Biochemist: This site on an actinomycete Rieske (2Fe-2S) protein mixes acidic and basic side chains with glycines and a few hydrophobic residues. How does an antibody Fv cover it without stranding charges away from water?

The target is: MPLGWHDLCPLKDLPEGRPVARRLGYIQLFVLRQGDGVTVLADRCPHLAGPLHQGRLVMEDGEACVVCPWHSSTFRLADGSVKHGPATAPAPVFETRIRRDGTIQVRPGLT

The starting Fv is: VH: QVQLVQSGAEVKKPGASVKVSCKASGYTFTNYFIHWVRQAPGQGLEYMGWIDTSDGDTNYAQKFQGRVTMTRDTSISTVYMEVRRLRSDDTAVYYCATLLDLNSVWGQGTLVTVSS VL: DIVMTQSPSSLSASVGDRVTITCRASQNIGNSLHWYQHEPGKAPKLLIYAADNLAGGVTSRFSGSGSGTDFTLTISTLQPEDFATYYCLQSYDLLYTFGGGTKVDIK

The predicted pose of the binder on its target:
């Protein structure tokens, strides 16, 4: 994926607090709007490609996490790191920004 | 502790300007927008606009377009909201807030009185 | 702008009453509707986030429901501290708007 910013979708297309899937080219993304912030991860669980956007959001030890619906691998929303297996690799994270016209842009994160 | 602390009350004459400050603490200032909301006496809450503290981008409600300017200084975690060409109907309590973020943190409010 | 119409504008109720307040949006806003309580002399307080999620530190006497254009705030058993003005806020796009408010007074 090119390292620059890519248009994802208008902010108004995202429900508050409920993750959805969005496609950027050939990549499916987990997208979560919480107020003025947007969290974007690769949607395919690194374990066996389960759809993270269908997972359960939980708070564990003060950390917001998503639990994959297939085998319960658990990832921190902040950085995609594994909280609980069976996954051993982190979920890839995307940086986000919101433009004045409401367009959400994403680019690959370093992790 | 997450806090927004605003500058003190102001009394202005019609035609003047007012600049209210809002200092944030207890969180990463550039991670969240700051919104401004006002309430005139006997009236409801009125949304004014937001500033993106990360890059200084702004968006104002139509009623305030052309009269309101929001700026920020990231070195002191502070947002400023200026209203120009004040009228008596600009008399209100002005709030800064995260609005939806951080379980909705609000400043204490700044009373601006515009009297002829 | 998206117009938010609150009903009623005011009501009188007794401690212990069930209170229902409605908010109607001028267009479909999904679940992007939030409820605030505003007591005189204090800053507003978030009660309900995203139509039906209770905000942190808020008593479960408050609940929200609805989606699209029609939304409801319910206070199951009104307490003395609940006499305040209630506002809905839409966040569907970046131009947020409040409803006109509903004042809840002692009967």
């Amino acid at each position: 994926m090119p390292l620059g910013w890519h248009d994802l979708c208008p902010l108004k297309d995202l429900p508050e607090g409920r993750p959805v899937a969005r496609r950027l080219g050939y990549i499916q993304l987990f997208v979560l709007r919480q107020g003025d912030g947007v969290t974007v991860l690769a949607d395919r669980c690194p374990h066996l490609a389960g759809p993270l956007h269908q997972g359960r959001l939980v708070m564990e030890d003060g950390e917001a996490c998503v639990v994959c619906p297939w085998h319960s691998s658990t990832f921190r929303l902040a950085d995609g790191s594994v909280k609980h297996g069976p996954a051993t690799a982190p979920a890839p994270v995307f940086e986000t920004r919101i433009r004045r016209d409401g367009t959400i842009q994403v680019r690959p994160g370093l992790t | 502790q997450v806090q927004l602390v605003q500058s003190g009350a102001e009394v202005k004459k019609p035609g003047a300007s007012v600049k209210v400050s809002c200092k944030a603490s207890g969180y990463t200032f550039t991670n969240y927008f700051i919104h401004w909301v006002r309430q005139a006496p006997g009236q409801g809450l009125e949304y004014m606009g937001w500033i993106d503290t990360s890059d200084g981008d702004t968006n104002y409600a139509q009623k305030f377009q052309g009269r309101v300017t929001m700026t920020r200084d990231t070195s002191i975690s502070t947002v400023y909201m200026e209203v120009r060409r004040l009228r008596s109907d600009d008399t209100a309590v002005y709030y800064c807030a995260t609005l939806l973020d951080l379980n909705s943190v609000w400043g204490q409010g700044t009373l601006v009185t515009v009297s002829s | 702008d998206i117009v938010m119409t609150q009903s009623p504008s005011s009501l009188s109720a007794s401690v212990g009453d069930r209170v229902t307040i409605t908010c109607r949006a001028s267009q479909n806003i999904g679940n992007s509707l939030h409820w605030y309580q505003h007591e005189p002399g204090k800053a507003p307080k978030l009660l309900i986030y995203a139509a039906d999620n209770l905000a942190g530190g808020v008593t479960s006497r408050f609940s929200g429901s609805g989606s699209g254009t029609d939304f409801t705030l319910t206070i199951s058993t009104l307490q003395p501290e609940d006499f305040a003005t209630y506002y809905c806020l839409q966040s569907y796009d970046l131009l947020y708007t409040f409803g006109g408010g509903t004042k809840v007074d002692i009967k």

Structural biologist: Edits test that against the incumbent, the best design so far. All structures and binding effects here are computed, not measured. Numbering is sequential along each chain, not an antibody scheme.

Biochemist: Heavy-chain Phe33 rests against target Asp36. What does F33Y do to predicted affinity?

Structural biologist: Reduces it sharply, leaving no reliable pose. The only addition is a hydroxyl, which may be crowded or buried without a partner.

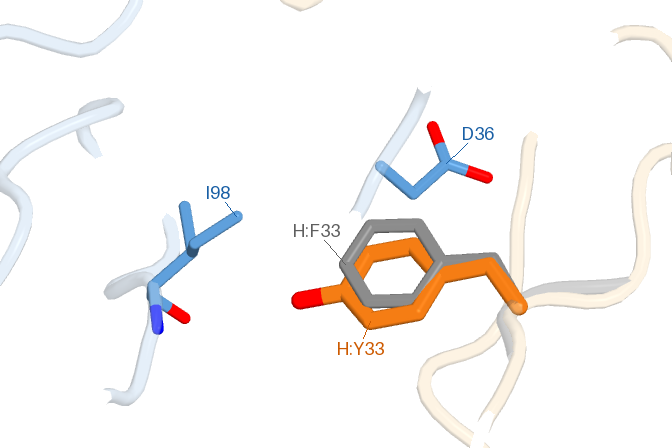
Heavy-chain F33Y overlaid on the incumbent's pose near target Asp36 and Ile98, with the old side chain gray, the new orange and target residues blue. Dashes in these pictures mark polar contacts in a single prediction; the text goes by what most predictions agree on, which may be fewer bonds.

Biochemist: Heavy-chain Leu100 lies against target Gly35. Is the Fv a worse binder after L100Q?

Structural biologist: No, it is predicted to bind better, and becomes the incumbent. Gln100 packs against target Gln34 and hydrogen-bonds to Asp36, probably because an amide can satisfy a carboxylate as leucine cannot. Heavy-chain Asp101 also trades an unfavorable neighbor, target Asp36, for another, Glu16.

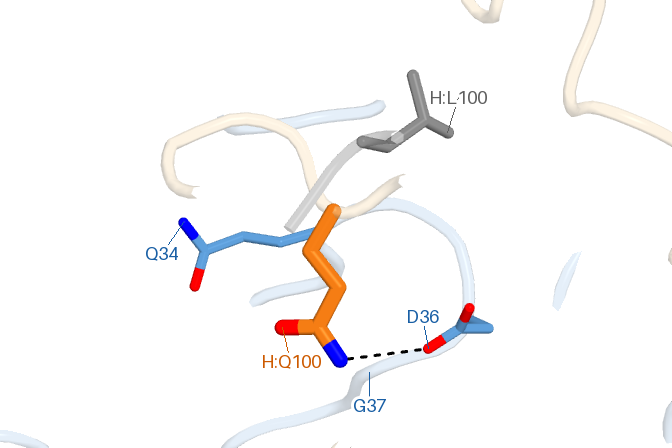
Heavy-chain L100Q in the new pose, near target Gln34, Asp36 and Gly37.

Biochemist: Besides that Gln100, heavy-chain Leu102 grazes target Gln34, light-chain Tyr92 meets target Lys12, and light-chain Tyr96 hydrogen-bonds to target Asp36's backbone. Do heavy-chain Q100D and L102H with light-chain Y92W and Y96E weaken binding?

Structural biologist: Yes, greatly by prediction, and no credible pose emerges. Two new carboxylates near target Asp36 could repel it, though no edit is isolated.

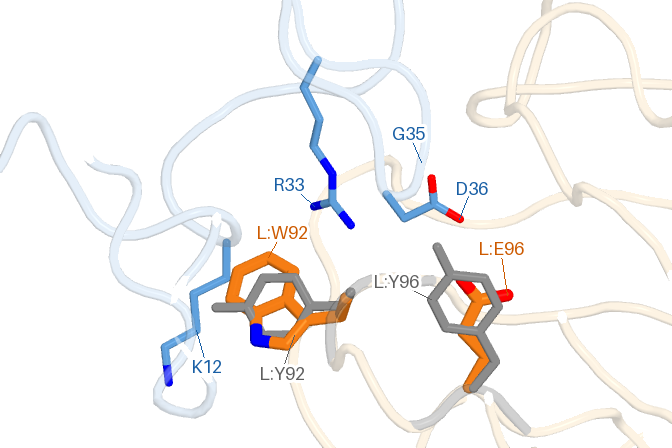
Light-chain Y92W and Y96E overlaid on the incumbent's pose near target Lys12, Arg33, Gly35 and Asp36.

Biochemist: Heavy-chain Asp57 salt-bridges target Arg100, which heavy-chain Asn59 brushes; heavy-chain Leu99 skims target Gly35. What do D57Q, N59G and L99P do, alongside light-chain Y96E at the Asp36 contact?

Structural biologist: Predicted affinity falls steeply, again without a trustworthy pose. Removing the salt bridge, constraining a loop with proline or adding an acid could each contribute.

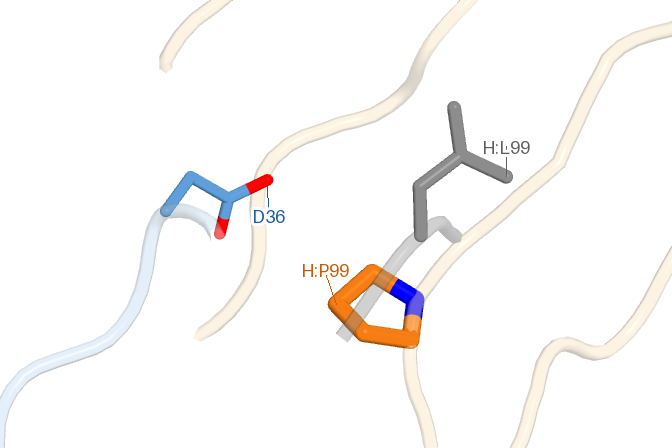
Heavy-chain L99P overlaid on the incumbent's pose near target Asp36.

Biochemist: Heavy-chain Phe33 covers target Asp36, and light-chain Ser32 contacts target Glu16. Is a variant with F33L and S32G worse than the incumbent?

Structural biologist: Yes, far worse in the model, and its placement is uncertain. Leucine may miss the ring's flat surface, or glycine may loosen the light-chain loop.

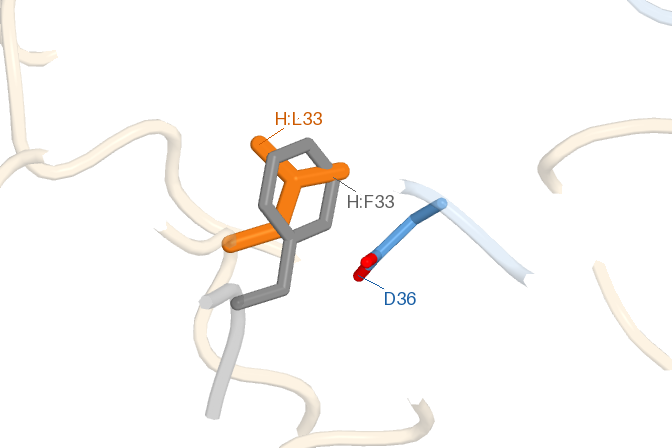
Heavy-chain F33L near target Asp36.

Biochemist: Heavy-chain Asn31 has no consistent target contact. Does N31K weaken binding?

Structural biologist: Yes, it is predicted weaker. Lysine just reaches target Ala78, and heavy-chain Phe33 gains a backbone hydrogen bond to target Asp36. Neither explains the loss.

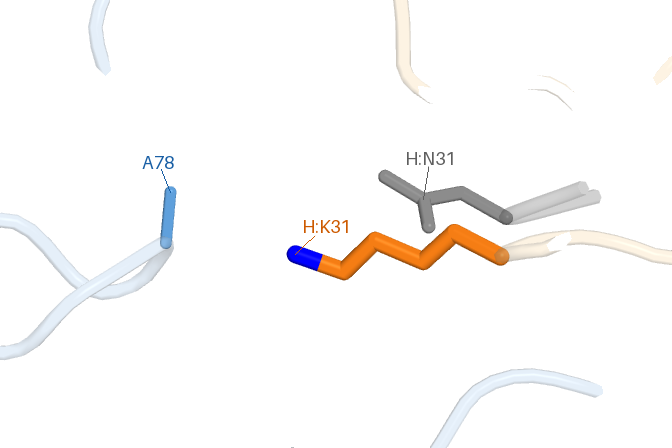
Heavy-chain N31K near target Ala78.

Biochemist: Heavy-chain Asp101 sits near the like charge of target Glu16, packs against Gln34 and hydrogen-bonds to Gly35's backbone. What does D101S do to affinity?

Structural biologist: Reduces it, computationally. Serine hydrogen-bonds to target Glu16 but gives up the Gln34 and Gly35 contacts, which apparently outweighs relieving the repulsion.

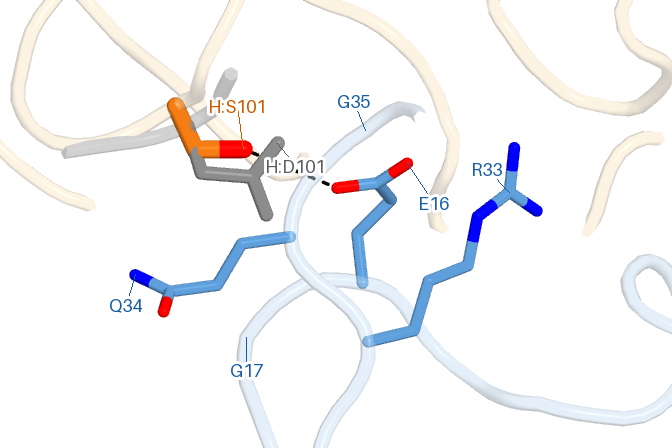
Heavy-chain D101S near target Glu16, Gln34 and Gly35.

Biochemist: Take that same Asp101, and heavy-chain Phe33 on target Asp36. Is the Fv worse after F33W and D101P?

Structural biologist: No, it is predicted to bind better, and both edits carry forward. Trp33 spans target Asp36 and Ile98, while Pro101 keeps the Gln34 contact without a charge. Light-chain Leu94 shifts from target Leu11 and Ile98 to Arg100 and Gly102. A broader ring and less repulsion plausibly help, but I cannot divide the credit.

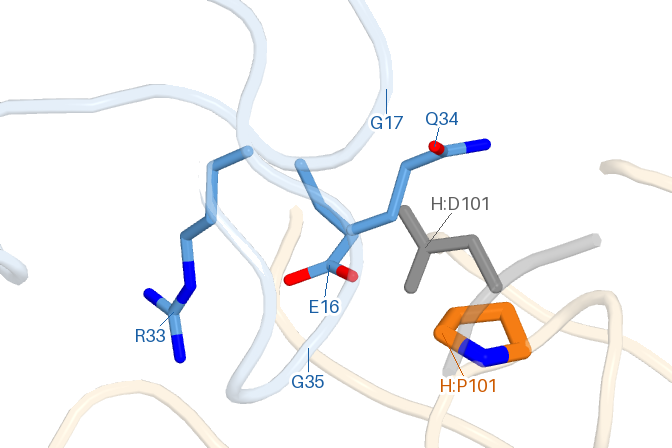
Heavy-chain D101P near target Glu16, Gln34 and Gly35.

Biochemist: Light-chain Tyr92 lies against target Lys12. Does Y92E make a weaker binder?

Structural biologist: Yes, the prediction is weaker. Glutamate only grazes target Lys12 and Arg33, forming no salt bridge. A ring against lysine's hydrocarbon stem seems worth more than an opposite charge nearby.

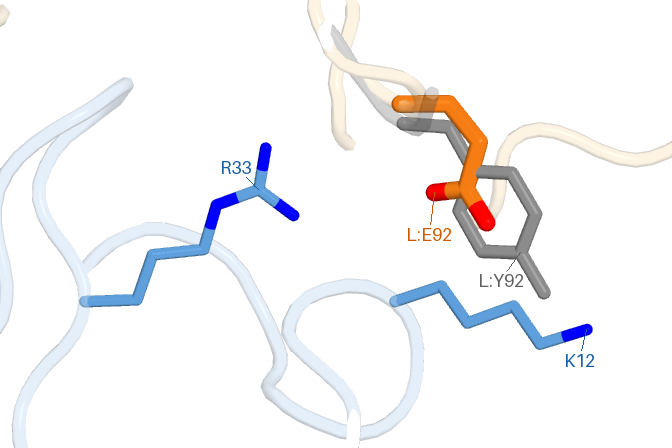
Light-chain Y92E near target Lys12 and Arg33.

Biochemist: Light-chain Tyr96 now only skims target Arg33, Gly35 and Asp36. What does Y96I do together with Y92A, at the Lys12 contact?

Structural biologist: Lowers predicted affinity. Ala92 scarcely reaches target Lys12 or Arg33, and Ile96 holds no lasting contact. Lost aromatic surface at either position could be responsible.

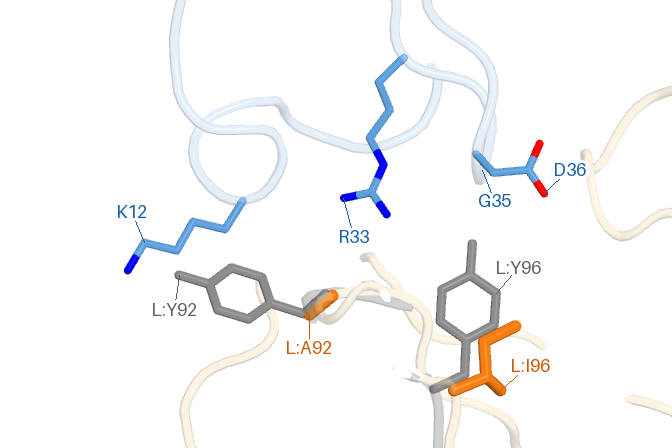
Light-chain Y92A and Y96I near target Lys12, Arg33, Gly35 and Asp36.

Biochemist: Heavy-chain Asp57 pairs with target Arg100; light-chain Asn31 packs against target Glu16 and hydrogen-bonds to its backbone. Is the Fv worse after D57S and N31F?

Structural biologist: Yes, it is expected to bind worse. Ser57 loses touch with the target, and Phe31 turns to target Arg18. Light-chain Asp52 gains a salt bridge to that arginine, evidently too little to replace the lost polar contacts.

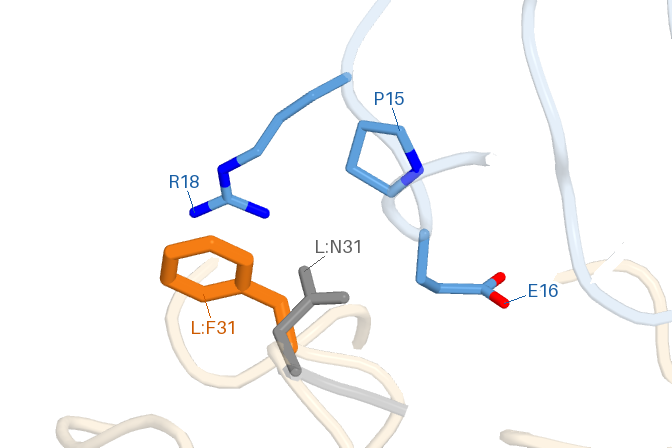
Light-chain N31F near target Pro15, Glu16 and Arg18.

Biochemist: Heavy-chain Trp33 covers target Asp36 and Ile98, and heavy-chain Pro101 meets target Gln34. Do W33F and P101I weaken binding?

Structural biologist: Yes, predicted binding is much weaker. Phe33 misses target Ile98, Ile101 contacts Gly35 instead of Gln34, and heavy-chain Gln100 loses its hydrogen bond to target Asp36. Since phenylalanine served earlier, I suspect isoleucine disturbs the loop, but the edits are confounded.

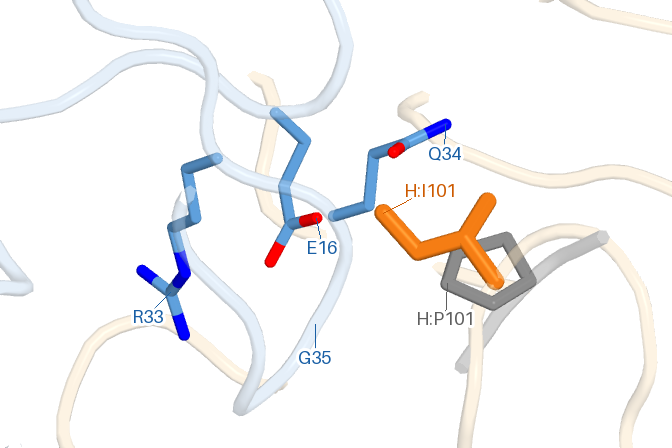
Heavy-chain P101I near target Glu16, Gln34 and Gly35.

Biochemist: Light-chain Tyr96 lightly touches target Arg33, Gly35 and Asp36. What does Y96W alone do to affinity?

Structural biologist: Leaves it about the same in the model, so tyrosine stays. Tryptophan packs against target Gly35 and Asp36, and light-chain Ser91 regains a hydrogen bond to target Glu16. Extra contacts need not bring a net gain.

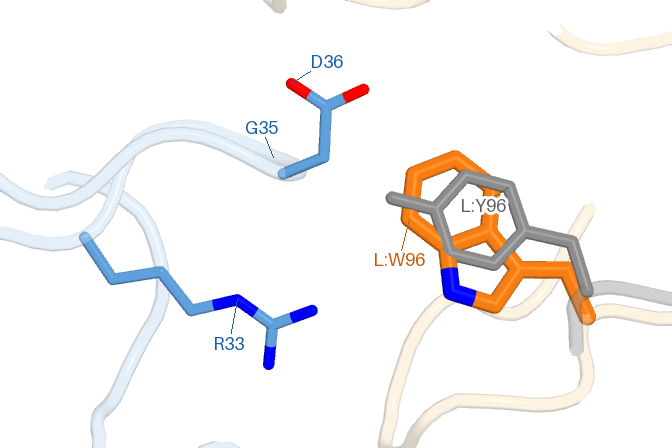
Light-chain Y96W near target Arg33, Gly35 and Asp36.

Biochemist: Heavy-chain Thr58 brushes target Arg100, and heavy-chain Gln100 hydrogen-bonds to target Asp36. Light-chain Asn31 holds target Glu16, and light-chain Ser91 makes a backbone hydrogen bond with target Arg33. Is the Fv worse after heavy-chain T58L and Q100F with light-chain N31D and S91Q?

Structural biologist: Yes, far worse by prediction. Leu58 makes a backbone hydrogen bond with target Arg100, and Gln91 keeps the one with Arg33. But Phe100 packs against target Gln34 and Gly37 without bonding Asp36, and Asp31 hardly touches Glu16. Replacing the amides beside those two acids is the likeliest cost.

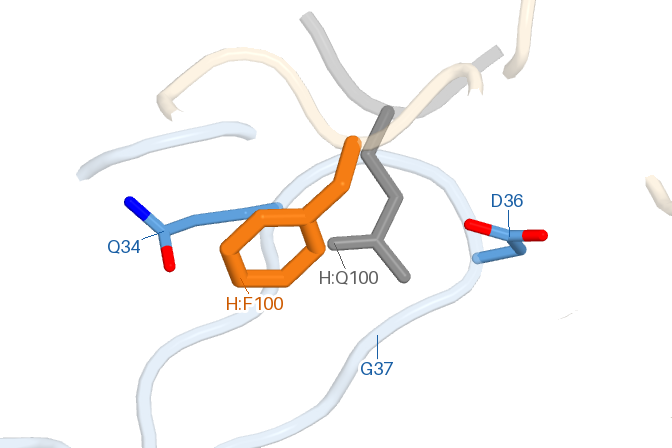
Heavy-chain Q100F near target Gln34, Asp36 and Gly37.

Biochemist: Heavy-chain Phe29 and Asn31 and light-chain Asn53 have no stable target contacts; light-chain Ser32 grazes target Glu16 and Arg33. Do heavy-chain F29P and N31K with light-chain S32A and N53T weaken binding?

Structural biologist: No, predicted binding strengthens, and all four enter the incumbent. Pro29 and Thr53 stay clear of the target, Lys31 brushes target Thr96, and Ala32 brushes Glu16. Light-chain Tyr49 now packs against and hydrogen-bonds to target Glu16, and light-chain Asn31 reaches target Pro15. The benefit may be indirect, through loop positioning. N31K alone was unfavorable earlier, so it may depend on context or just be carried along.

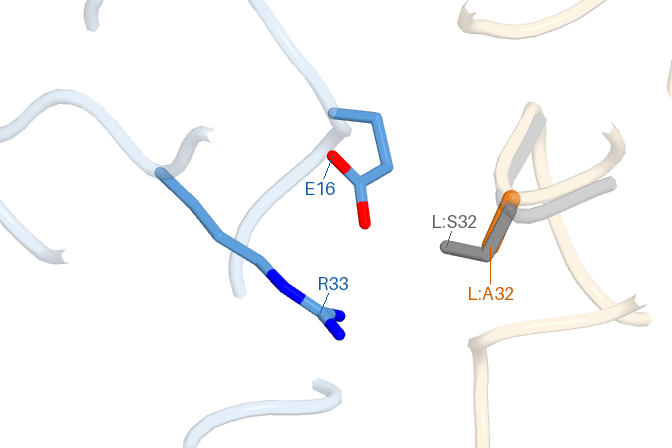
Light-chain S32A near target Glu16 and Arg33.

Biochemist: Light-chain Asp52 salt-bridges target Arg18, and light-chain Tyr92 still meets target Lys12. What do D52I and Y92A do to affinity?

Structural biologist: The model has it falling. Ile52 makes no steady contact, Ala92 only skims target Lys12 and Arg33, and light-chain Tyr49 and Ser91 lose their hydrogen bonds to target Glu16. Either edit might unsettle the light chain's grip.

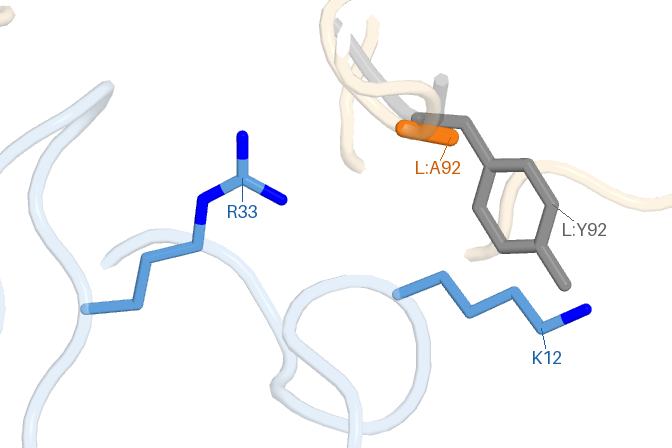
Light-chain Y92A near target Lys12 and Arg33.

Biochemist: Which design is best overall?

Structural biologist: The one with heavy-chain F29P, N31K, F33W, L100Q and D101P plus light-chain S32A and N53T. Its interface is confidently modelled, and it is predicted to bind far better than the start.

Its sequence is: VH: QVQLVQSGAEVKKPGASVKVSCKASGYTPTKYWIHWVRQAPGQGLEYMGWIDTSDGDTNYAQKFQGRVTMTRDTSISTVYMEVRRLRSDDTAVYYCATLQPLNSVWGQGTLVTVSS VL: DIVMTQSPSSLSASVGDRVTITCRASQNIGNALHWYQHEPGKAPKLLIYAADTLAGGVTSRFSGSGSGTDFTLTISTLQPEDFATYYCLQSYDLLYTFGGGTKVDIK

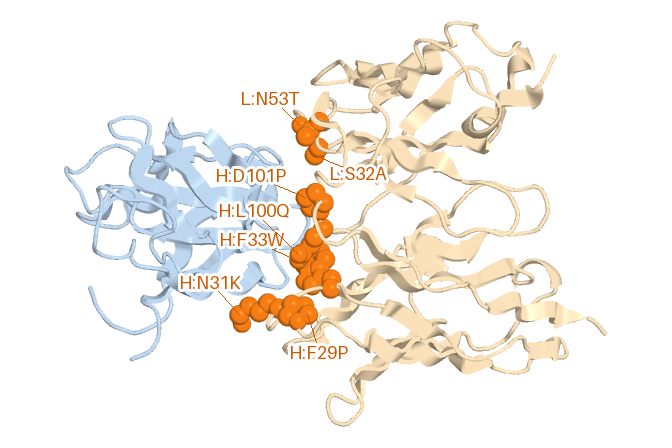
The final complex, with the target pale blue, the binder pale orange and side chains differing from the start as orange spheres.

Biochemist: So what does this target want?

Structural biologist: The predictions favor uncharged partners for its acids. Target Asp36 takes hydrogen bonds from heavy-chain His35 and Gln100, with heavy-chain Trp33 covering it and target Ile98, and heavy-chain Pro101 against neighboring Gln34. Target Glu16 takes hydrogen bonds from light-chain Asn31, Tyr49 and Ser91. Target Arg100 and Arg18 pair with aspartates, heavy-chain Asp57 and light-chain Asp52, while target Lys12 suits the ring of light-chain Tyr92. Several of these preferences rest on combined edits or modelled contacts alone.

The predictions disfavor tyrosine at heavy-chain 33, serine at heavy-chain 101 and glutamate at light-chain 92. More tentatively, they argue against adding acids beside target Asp36 or Glu16, and against trading away the salt bridges or amide hydrogen bonds.